How does a small helical protein hold on to a surface that is part oily, part charged and part bare backbone? That was the problem posed by a DUF1877 domain-containing protein from Burkholderiales. The site combined aromatic and aliphatic side chains with lysines, glutamates and glycine-rich loops, so a binder had to cover nonpolar patches without stranding the polar groups beside them.

The target sequence: MGYDLSLCTVSDEQLDHLRGNTAHTRDFIEGRRPKMTTTEKVGSWFSKREVTKEVDVELGCAWPESEVACTALYSKGGLYFVLNGTTAKVDGVTNFPNVGGRYRGEMLGLAVELGEVQLGHAHAFRAAQVAELRAALRDLDAATVEERSRAYASETGSDEQELAQDALADVKALREFLDRACSAHLGMIWFWG

The starting design, a 63-residue minibinder with three helices: GLDRKFDDVREIVLFPAFQGEEEEGFRALDRFFDIERVDEGKRREYRAEAEERVREWRERRAQ

Co-folded model of the target and the binder:
């Protein structure tokens, strides 16, 4: 709850389902199997009536059985600035933590827009874009993270020490997440909230 | 408490303002207030703070 960026893995097959069925996005995140209603006639030959019931939607992919485990990142727009060196809109995979675009249904180039979760739409990268993002972070060192964090904190009036600590932890957590996802040939879903 | 949300309120409005999307930021703030069930008095306080931060940032950039 609050204003965190949550990441979880997704296979390309799961993403194909979600892309075609964006209303199932929250069900996926929360580990609930989607349902649909069907109608059938029941009763004797002289007293038939219609009864509705809920049945599982046919999925064609593995589905979480409980709320998915997420990696939480806490530096918000600071993460965007740390990755990109600017608050301006950028093209490419390092745009993914762009706080400003989440309520407009804006396509992020290579990202797939999914259904709403808490503070707007979830989005996803396929496994190929996750690999590209991991590569884009290769040369981002701690000194750059600290320098950019201080610049962003000054611009926003945030506590410089706290933001730098959050950003360092976030970059570490992001790298660890991307390493796991890439090793498993998985994409990622992200959402705010 | 609610004071821990001041950093979130500031971020929710400032980052979109940096990209010329201030109105989207305030719409996001209203949604945040609804989700967090912020009472009307605190909403007014937080919005006034957010508006002041955007004003201050705009003034710095104009110089």
């Amino acid at each position: 709850m609050g204003y965190d960026l949550s990441l979880c893995t997704v296979s390309d097959e799961q993403l194909d389902h979600l892309r075609g069925n964006t209303a199932h996005t929250r069900d996926f995140i929360e580990g609930r199997r989607p349902k649909m209603t069907t109608t059938e006639k029941v009763g004797s030959w002289f007293s038939k009536r219609e009864v509705t019931k809920e049945v599982d939607v046919e999925l064609g992919c593995a589905w979480p059985e409980s709320e998915v485990a997420c990696t939480a990142l806490y530096s918000k727009g600071g993460l965007y600035f740390v990755l990109n060196g600017t608050t301006a809109k950028v093209d490419g995979v390092t745009n993914f933590p762009n706080v400003g675009g989440r309520y407009r249904g804006e396509m992020l180039g290579l990202a797939v827009e999914l259904g709403e979760v808490q503070l707007g739409h979830a989005h996803a990268f396929r496994a190929a874009q996750v690999a590209e993002l991991r590569a884009a972070l290769r040369d981002l060192d701690a000194a750059t993270v600290e320098e950019r964090s201080r610049a962003y904190a000054s611009e926003t009036g945030s506590d410089e020490q706290e933001l730098a600590q959050d950003a360092l932890a976030d970059v570490k957590a992001l790298r660890e997440f991307l390493d796991r996802a890439c090793s498993a040939h998985l994409g990622m879903i992200w959402f705010w909230g | 408490g609610l004071d821990r949300k001041f950093d979130d309120v500031r971020e929710i409005v400032l980052f979109p303002a940096f990209q010329g999307e201030e109105e989207e930021g305030f719409r996001a703030l209203d949604r945040f207030f609804d989700i967090e069930r912020v009472d009307e008095g605190k909403r007014r306080e937080y919005r006034a703070e957010a508006e002041e931060r955007v004003r201050e940032w705009r003034e710095r950039r104009a110089q």

All structures and binding changes described here were computed, and none was observed in an experiment. Each mutant carried one substitution and was compared with the reference, the best design up to that point, beginning with the starting design.

Phe15Glu, in the binder's first helix, was predicted to be very harmful. The phenylalanine had rested against the target's Gly77, Tyr80, Thr87, Val99 and Tyr152, and the mutant had no reliable docked arrangement. Burying a carboxylate in this largely nonpolar patch would probably cost hydration while giving up the ring's packing.

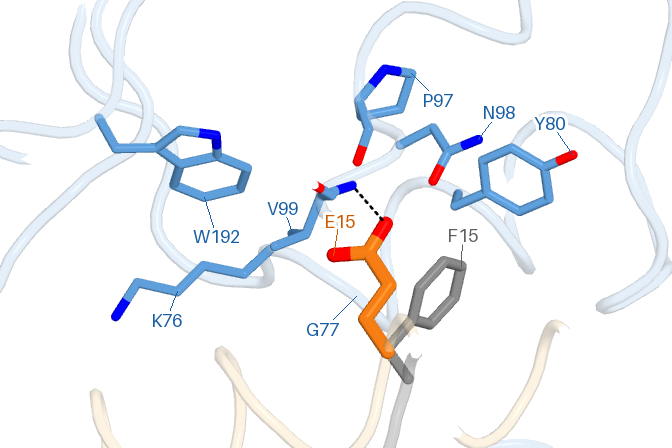
Phe15Glu near the target's Gly77, Tyr80, Val99 and Trp192, with the old side chain in gray, the new one in orange and target residues in blue. Here and below, any dashes link polar atoms that lie close in one sampled model; a bond that most other predictions lack is treated as absent in the text.

With Arg61Trp, in the third helix, computed binding went down. The arginine had formed a salt bridge with the target's Glu155, and without it the binder could not be placed with confidence. An indole ring has no positive charge to offer that glutamate, which may explain the loss.

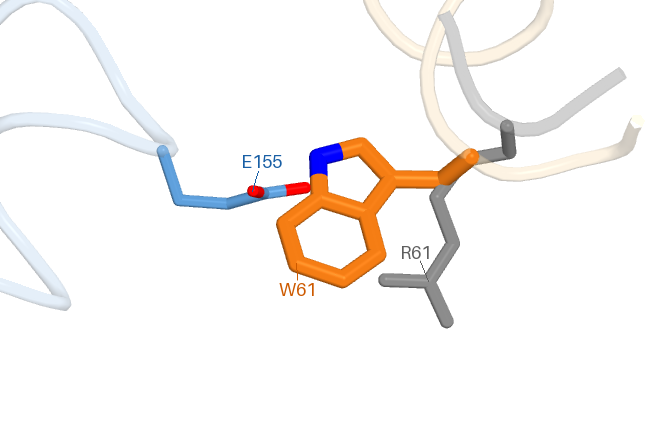
Arg61Trp beside the target's Glu155, with the mutant laid onto the earlier design's pose.

Phe32Arg underperformed in silico. From the second helix, the phenylalanine had touched the target's Gly2 and Leu119, whereas the arginine mutant's position was uncertain. A strongly hydrated, charged group was probably a poor replacement for a ring lying against backbone and leucine.

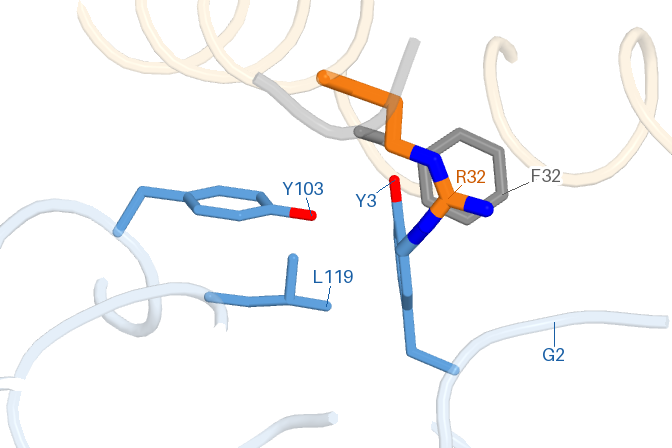
Phe32Arg with the target's Gly2, Tyr3, Tyr103 and Leu119.

Glu11Pro was expected to reduce affinity sharply. This first-helix glutamate had leaned on the target's Lys76 and Tyr152, hydrogen bonding to that tyrosine and to the backbone of Gly77. No trustworthy complex emerged for the mutant. Proline lacks the amide hydrogen that a helix relies on, so the damage may have come from distorting the helix as well as from removing contacts.

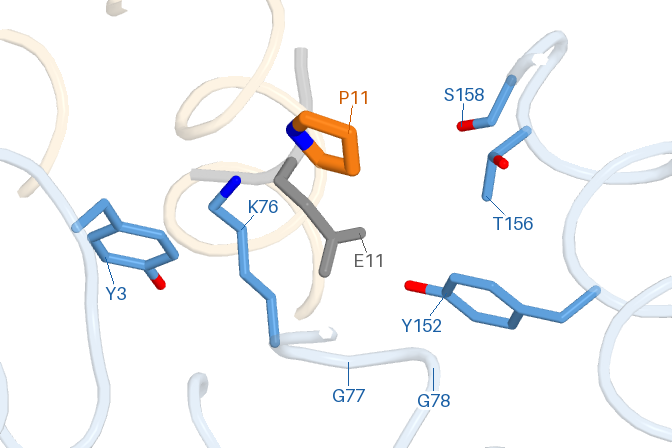
Glu11Pro near the target's Lys76, Gly77 and Tyr152, with the mutant laid onto the earlier design's pose.

The modelled interaction got weaker with Arg31Phe. In the second helix, the arginine had lain against the target's Tyr103 and paired with its Glu116. The phenylalanine mutant found no convincing placement, perhaps because a rigid, nonpolar ring fitted badly beside the glutamate.

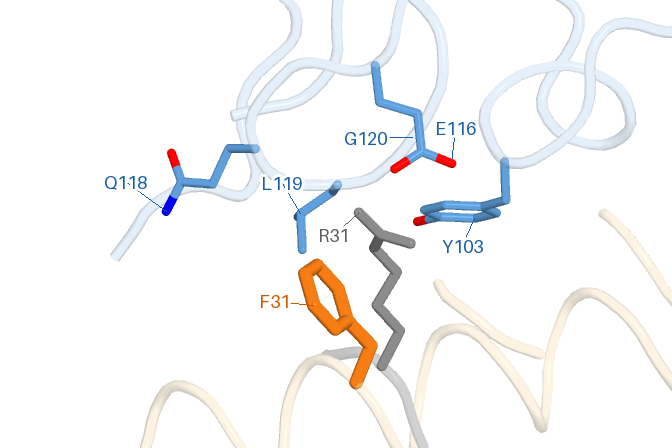
Arg31Phe with the target's Tyr103, Glu116 and Leu119.

Arg31Gln was predicted to be harmless, though it brought no gain and the reference stayed. The glutamine gave up the Tyr103 contact and the Glu116 salt bridge and settled against the target's Leu119, while the binder's Pro16 lost touch with the target's Gly100. The salt bridge therefore looked dispensable. Taken together, the substitutions at position 31 suggested that a flexible, polar side chain mattered more than charge.

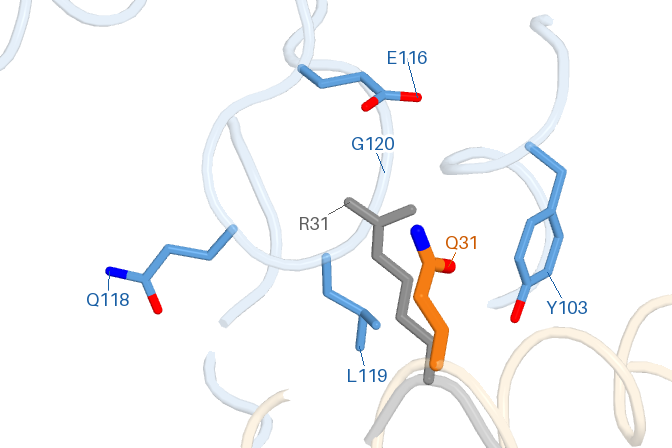
Arg31Gln with the target's Tyr103, Glu116 and Leu119.

Arg10Ile outperformed the starting design in silico and became the reference. The first-helix arginine had only grazed the target's Thr156, Gly157 and Ser158, and the isoleucine made no lasting contact at all. Elsewhere, the binder's Asp8 shifted its packing from the target's Tyr3 to Gly2 and Lys76, and the binder's Val9 picked up Tyr3. Binder Glu21 lost its salt bridge to target Arg104, and Pro16 slipped off Gly100. These mixed changes did not clearly explain the gain, which may have been indirect.

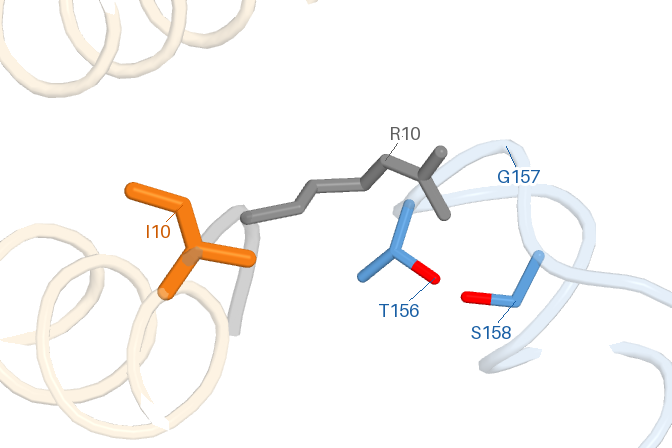
Arg10Ile near the target's Thr156, Gly157 and Ser158.

Computed binding fell steeply when Glu36Gln was added to this new reference. The second-helix glutamate had hydrogen bonded to the target's Tyr3, whereas the glutamine merely brushed Met1. The binder's Asp8 and Val9 lost their recently gained packing, and new interactions, including a salt bridge from binder Arg4 to target Asp166, did not compensate. The amide may have unsettled the fit around the start of the target chain, but the contacts left the size of the drop unexplained.

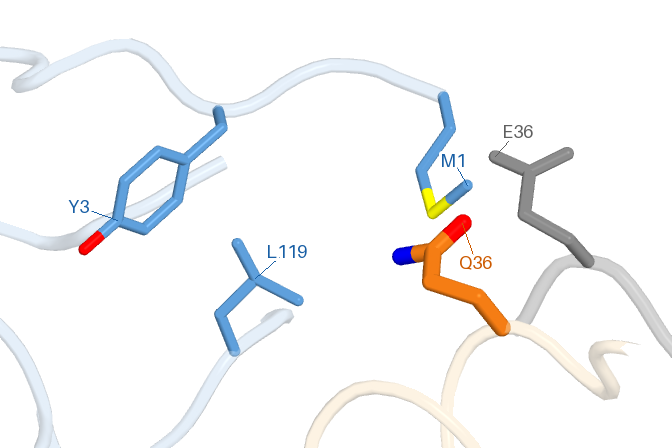
Glu36Gln with the target's Met1, Tyr3 and Leu119.

Ile35Val, next door in the same helix, was predicted to be strongly harmful. The isoleucine had packed against the target's Gln118, while the shorter valine hardly reached Gln118 or Leu119. Other contacts shifted too, and the hydrogen bond from binder Glu36 to target Tyr3 disappeared. Valine is just one carbon smaller, but that extra reach may have helped seat the second helix.

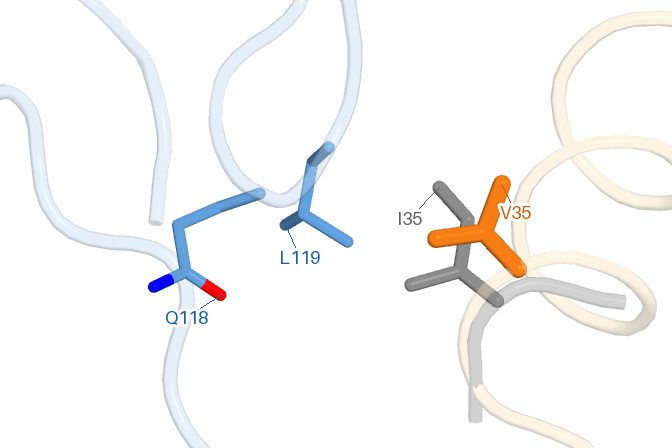
Ile35Val beside the target's Gln118 and Leu119, with the old binder laid onto the new pose.

Arg60Leu made the modelled interaction much weaker. From the third helix, the arginine had hydrogen bonded to the backbone of the target's Glu155. Leucine kept no consistent contact, and the binder's Ile12 also came away from the target's Val99. A backbone carbonyl needs a hydrogen bond donor, and leucine's side chain probably failed here by being both short and nonpolar.

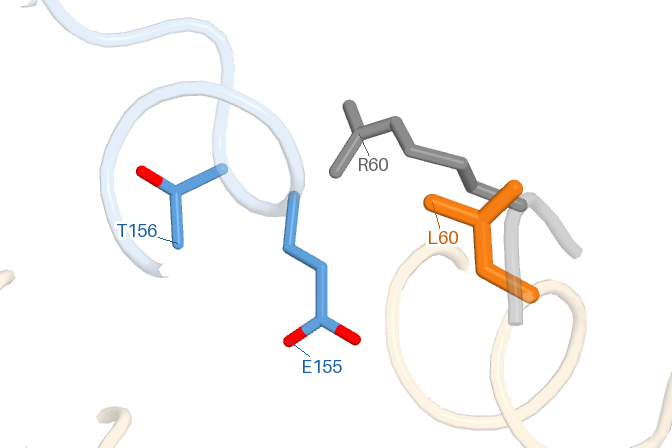
Arg60Leu with the target's Glu155 and Thr156.

Pro16Phe was expected to enhance affinity greatly, and it joined Ile10 in the reference. Proline had scarcely met the target's Val99 and Gly100, but phenylalanine packed against Val99 and Trp192. The neighboring binder residue Phe15 also reached Trp192, while letting go of Thr87. The larger side chain probably covered a hydrophobic patch that had been underused. Removing a proline may also have steadied the first helix, and this mutant could not separate the two effects.

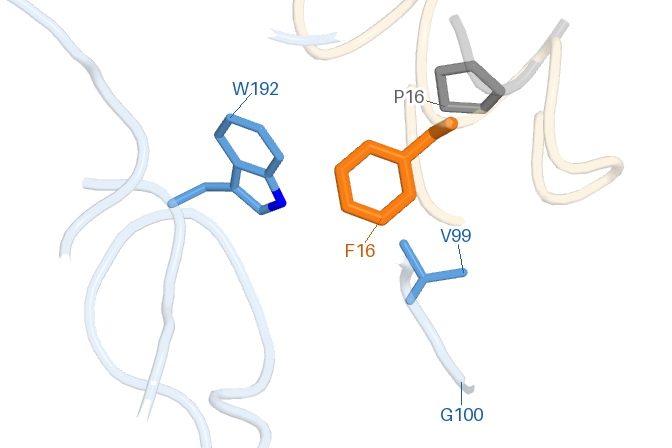
Pro16Phe with the target's Val99, Gly100 and Trp192.

Computed binding went up with Phe18Gln, which was carried forward. Like the phenylalanine before it, this first-helix glutamine lay against the target's Thr87 and Tyr152, but it added a hydrogen bond to the tyrosine. The target's Thr156 also gained packing from binder Leu14 and Arg60, and a backbone hydrogen bond from binder Arg53. An amide seemed to suit these hydroxyl-bearing neighbors, keeping the contact while supplying a polar partner.

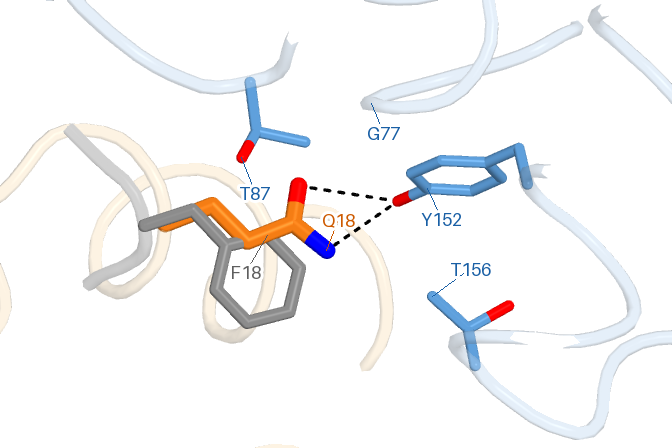
Phe18Gln with the target's Gly77, Thr87, Tyr152 and Thr156.

Glu36Ser left computed binding about level and was not kept. Serine lost the hydrogen bond to the target's Tyr3 and only skimmed that residue, while binder Asp8 regained contact with target Gly2. Since serine also removed the negative charge, neither lost charge nor a lost hydrogen bond could alone explain the earlier glutamine result. Side-chain size may have mattered, or the intervening substitutions may have made the binder more forgiving.

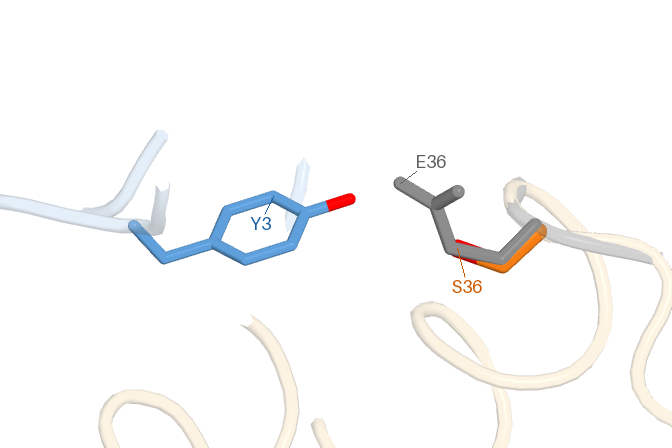
Glu36Ser beside the target's Tyr3.

Glu11Lys performed much like the reference in silico, so the glutamate remained. By this stage it only packed against the target's Lys76, and lysine did the same, although the binder's Arg53 and Arg60 lost their contacts with target Thr156. Tolerance of a charge reversal suggested that the position depended little on electrostatics. It also supported the idea that proline's problem had been its effect on the helix.

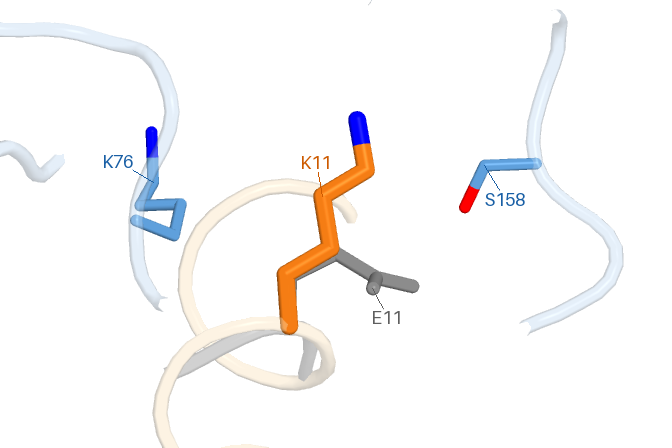
Glu11Lys with the target's Lys76 and Ser158.

Phe16Met was predicted to be neutral, and the reference kept its phenylalanine. Methionine covered the same target residues, Val99 and Trp192. Nearby, binder Phe15 traded Val99 for the target's Pro97, and binder Gln19 also left Val99. The patch apparently called for a sizable hydrophobic side chain, without requiring an aromatic one.

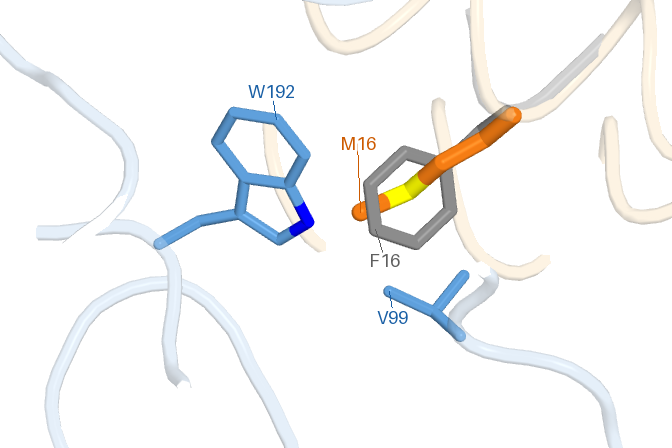
Phe16Met with the target's Val99 and Trp192.

The best design overall was Arg10Ile + Pro16Phe + Phe18Gln. It far outperformed the starting design in silico, and its interface was predicted with confidence.

The final sequence: GLDRKFDDVIEIVLFFAQQGEEEEGFRALDRFFDIERVDEGKRREYRAEAEERVREWRERRAQ

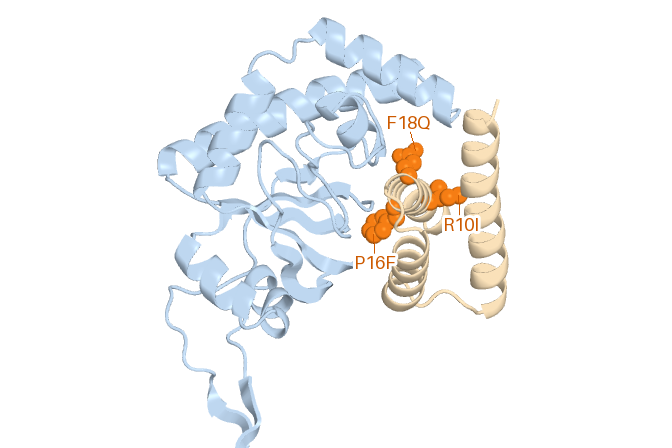
The final complex, with the target in pale blue, the binder in pale orange and the side chains that differ from the start as orange spheres.

For this target, the predictions favored a hydrophobic center on the binder's first helix. Phe15 lay against the target's Gly77, Tyr80, Val99 and Trp192, with phenylalanine or methionine at position 16 sharing Val99 and Trp192. Beside that center they preferred glutamine at 18, able to hydrogen bond with the target's Tyr152. Isoleucine was favored over arginine at 10, for reasons that remained unclear.

On the second helix, the predictions favored nonpolar packing from Phe32 and Ile35, which ended up against the target's Tyr3 and Gln118, and a flexible, polar residue at 31. On the third, they favored arginines at 60 and 61 facing the target's Glu155 and Thr156. Position 11 accepted either charge, and position 36 accepted glutamate or serine.

The choices to avoid, by the same predictions, were glutamate at 15, arginine at 32, proline at 11 or 16, phenylalanine at 31, the shorter valine at 35, glutamine at 36, and hydrophobic replacements for the arginines at 60 and 61.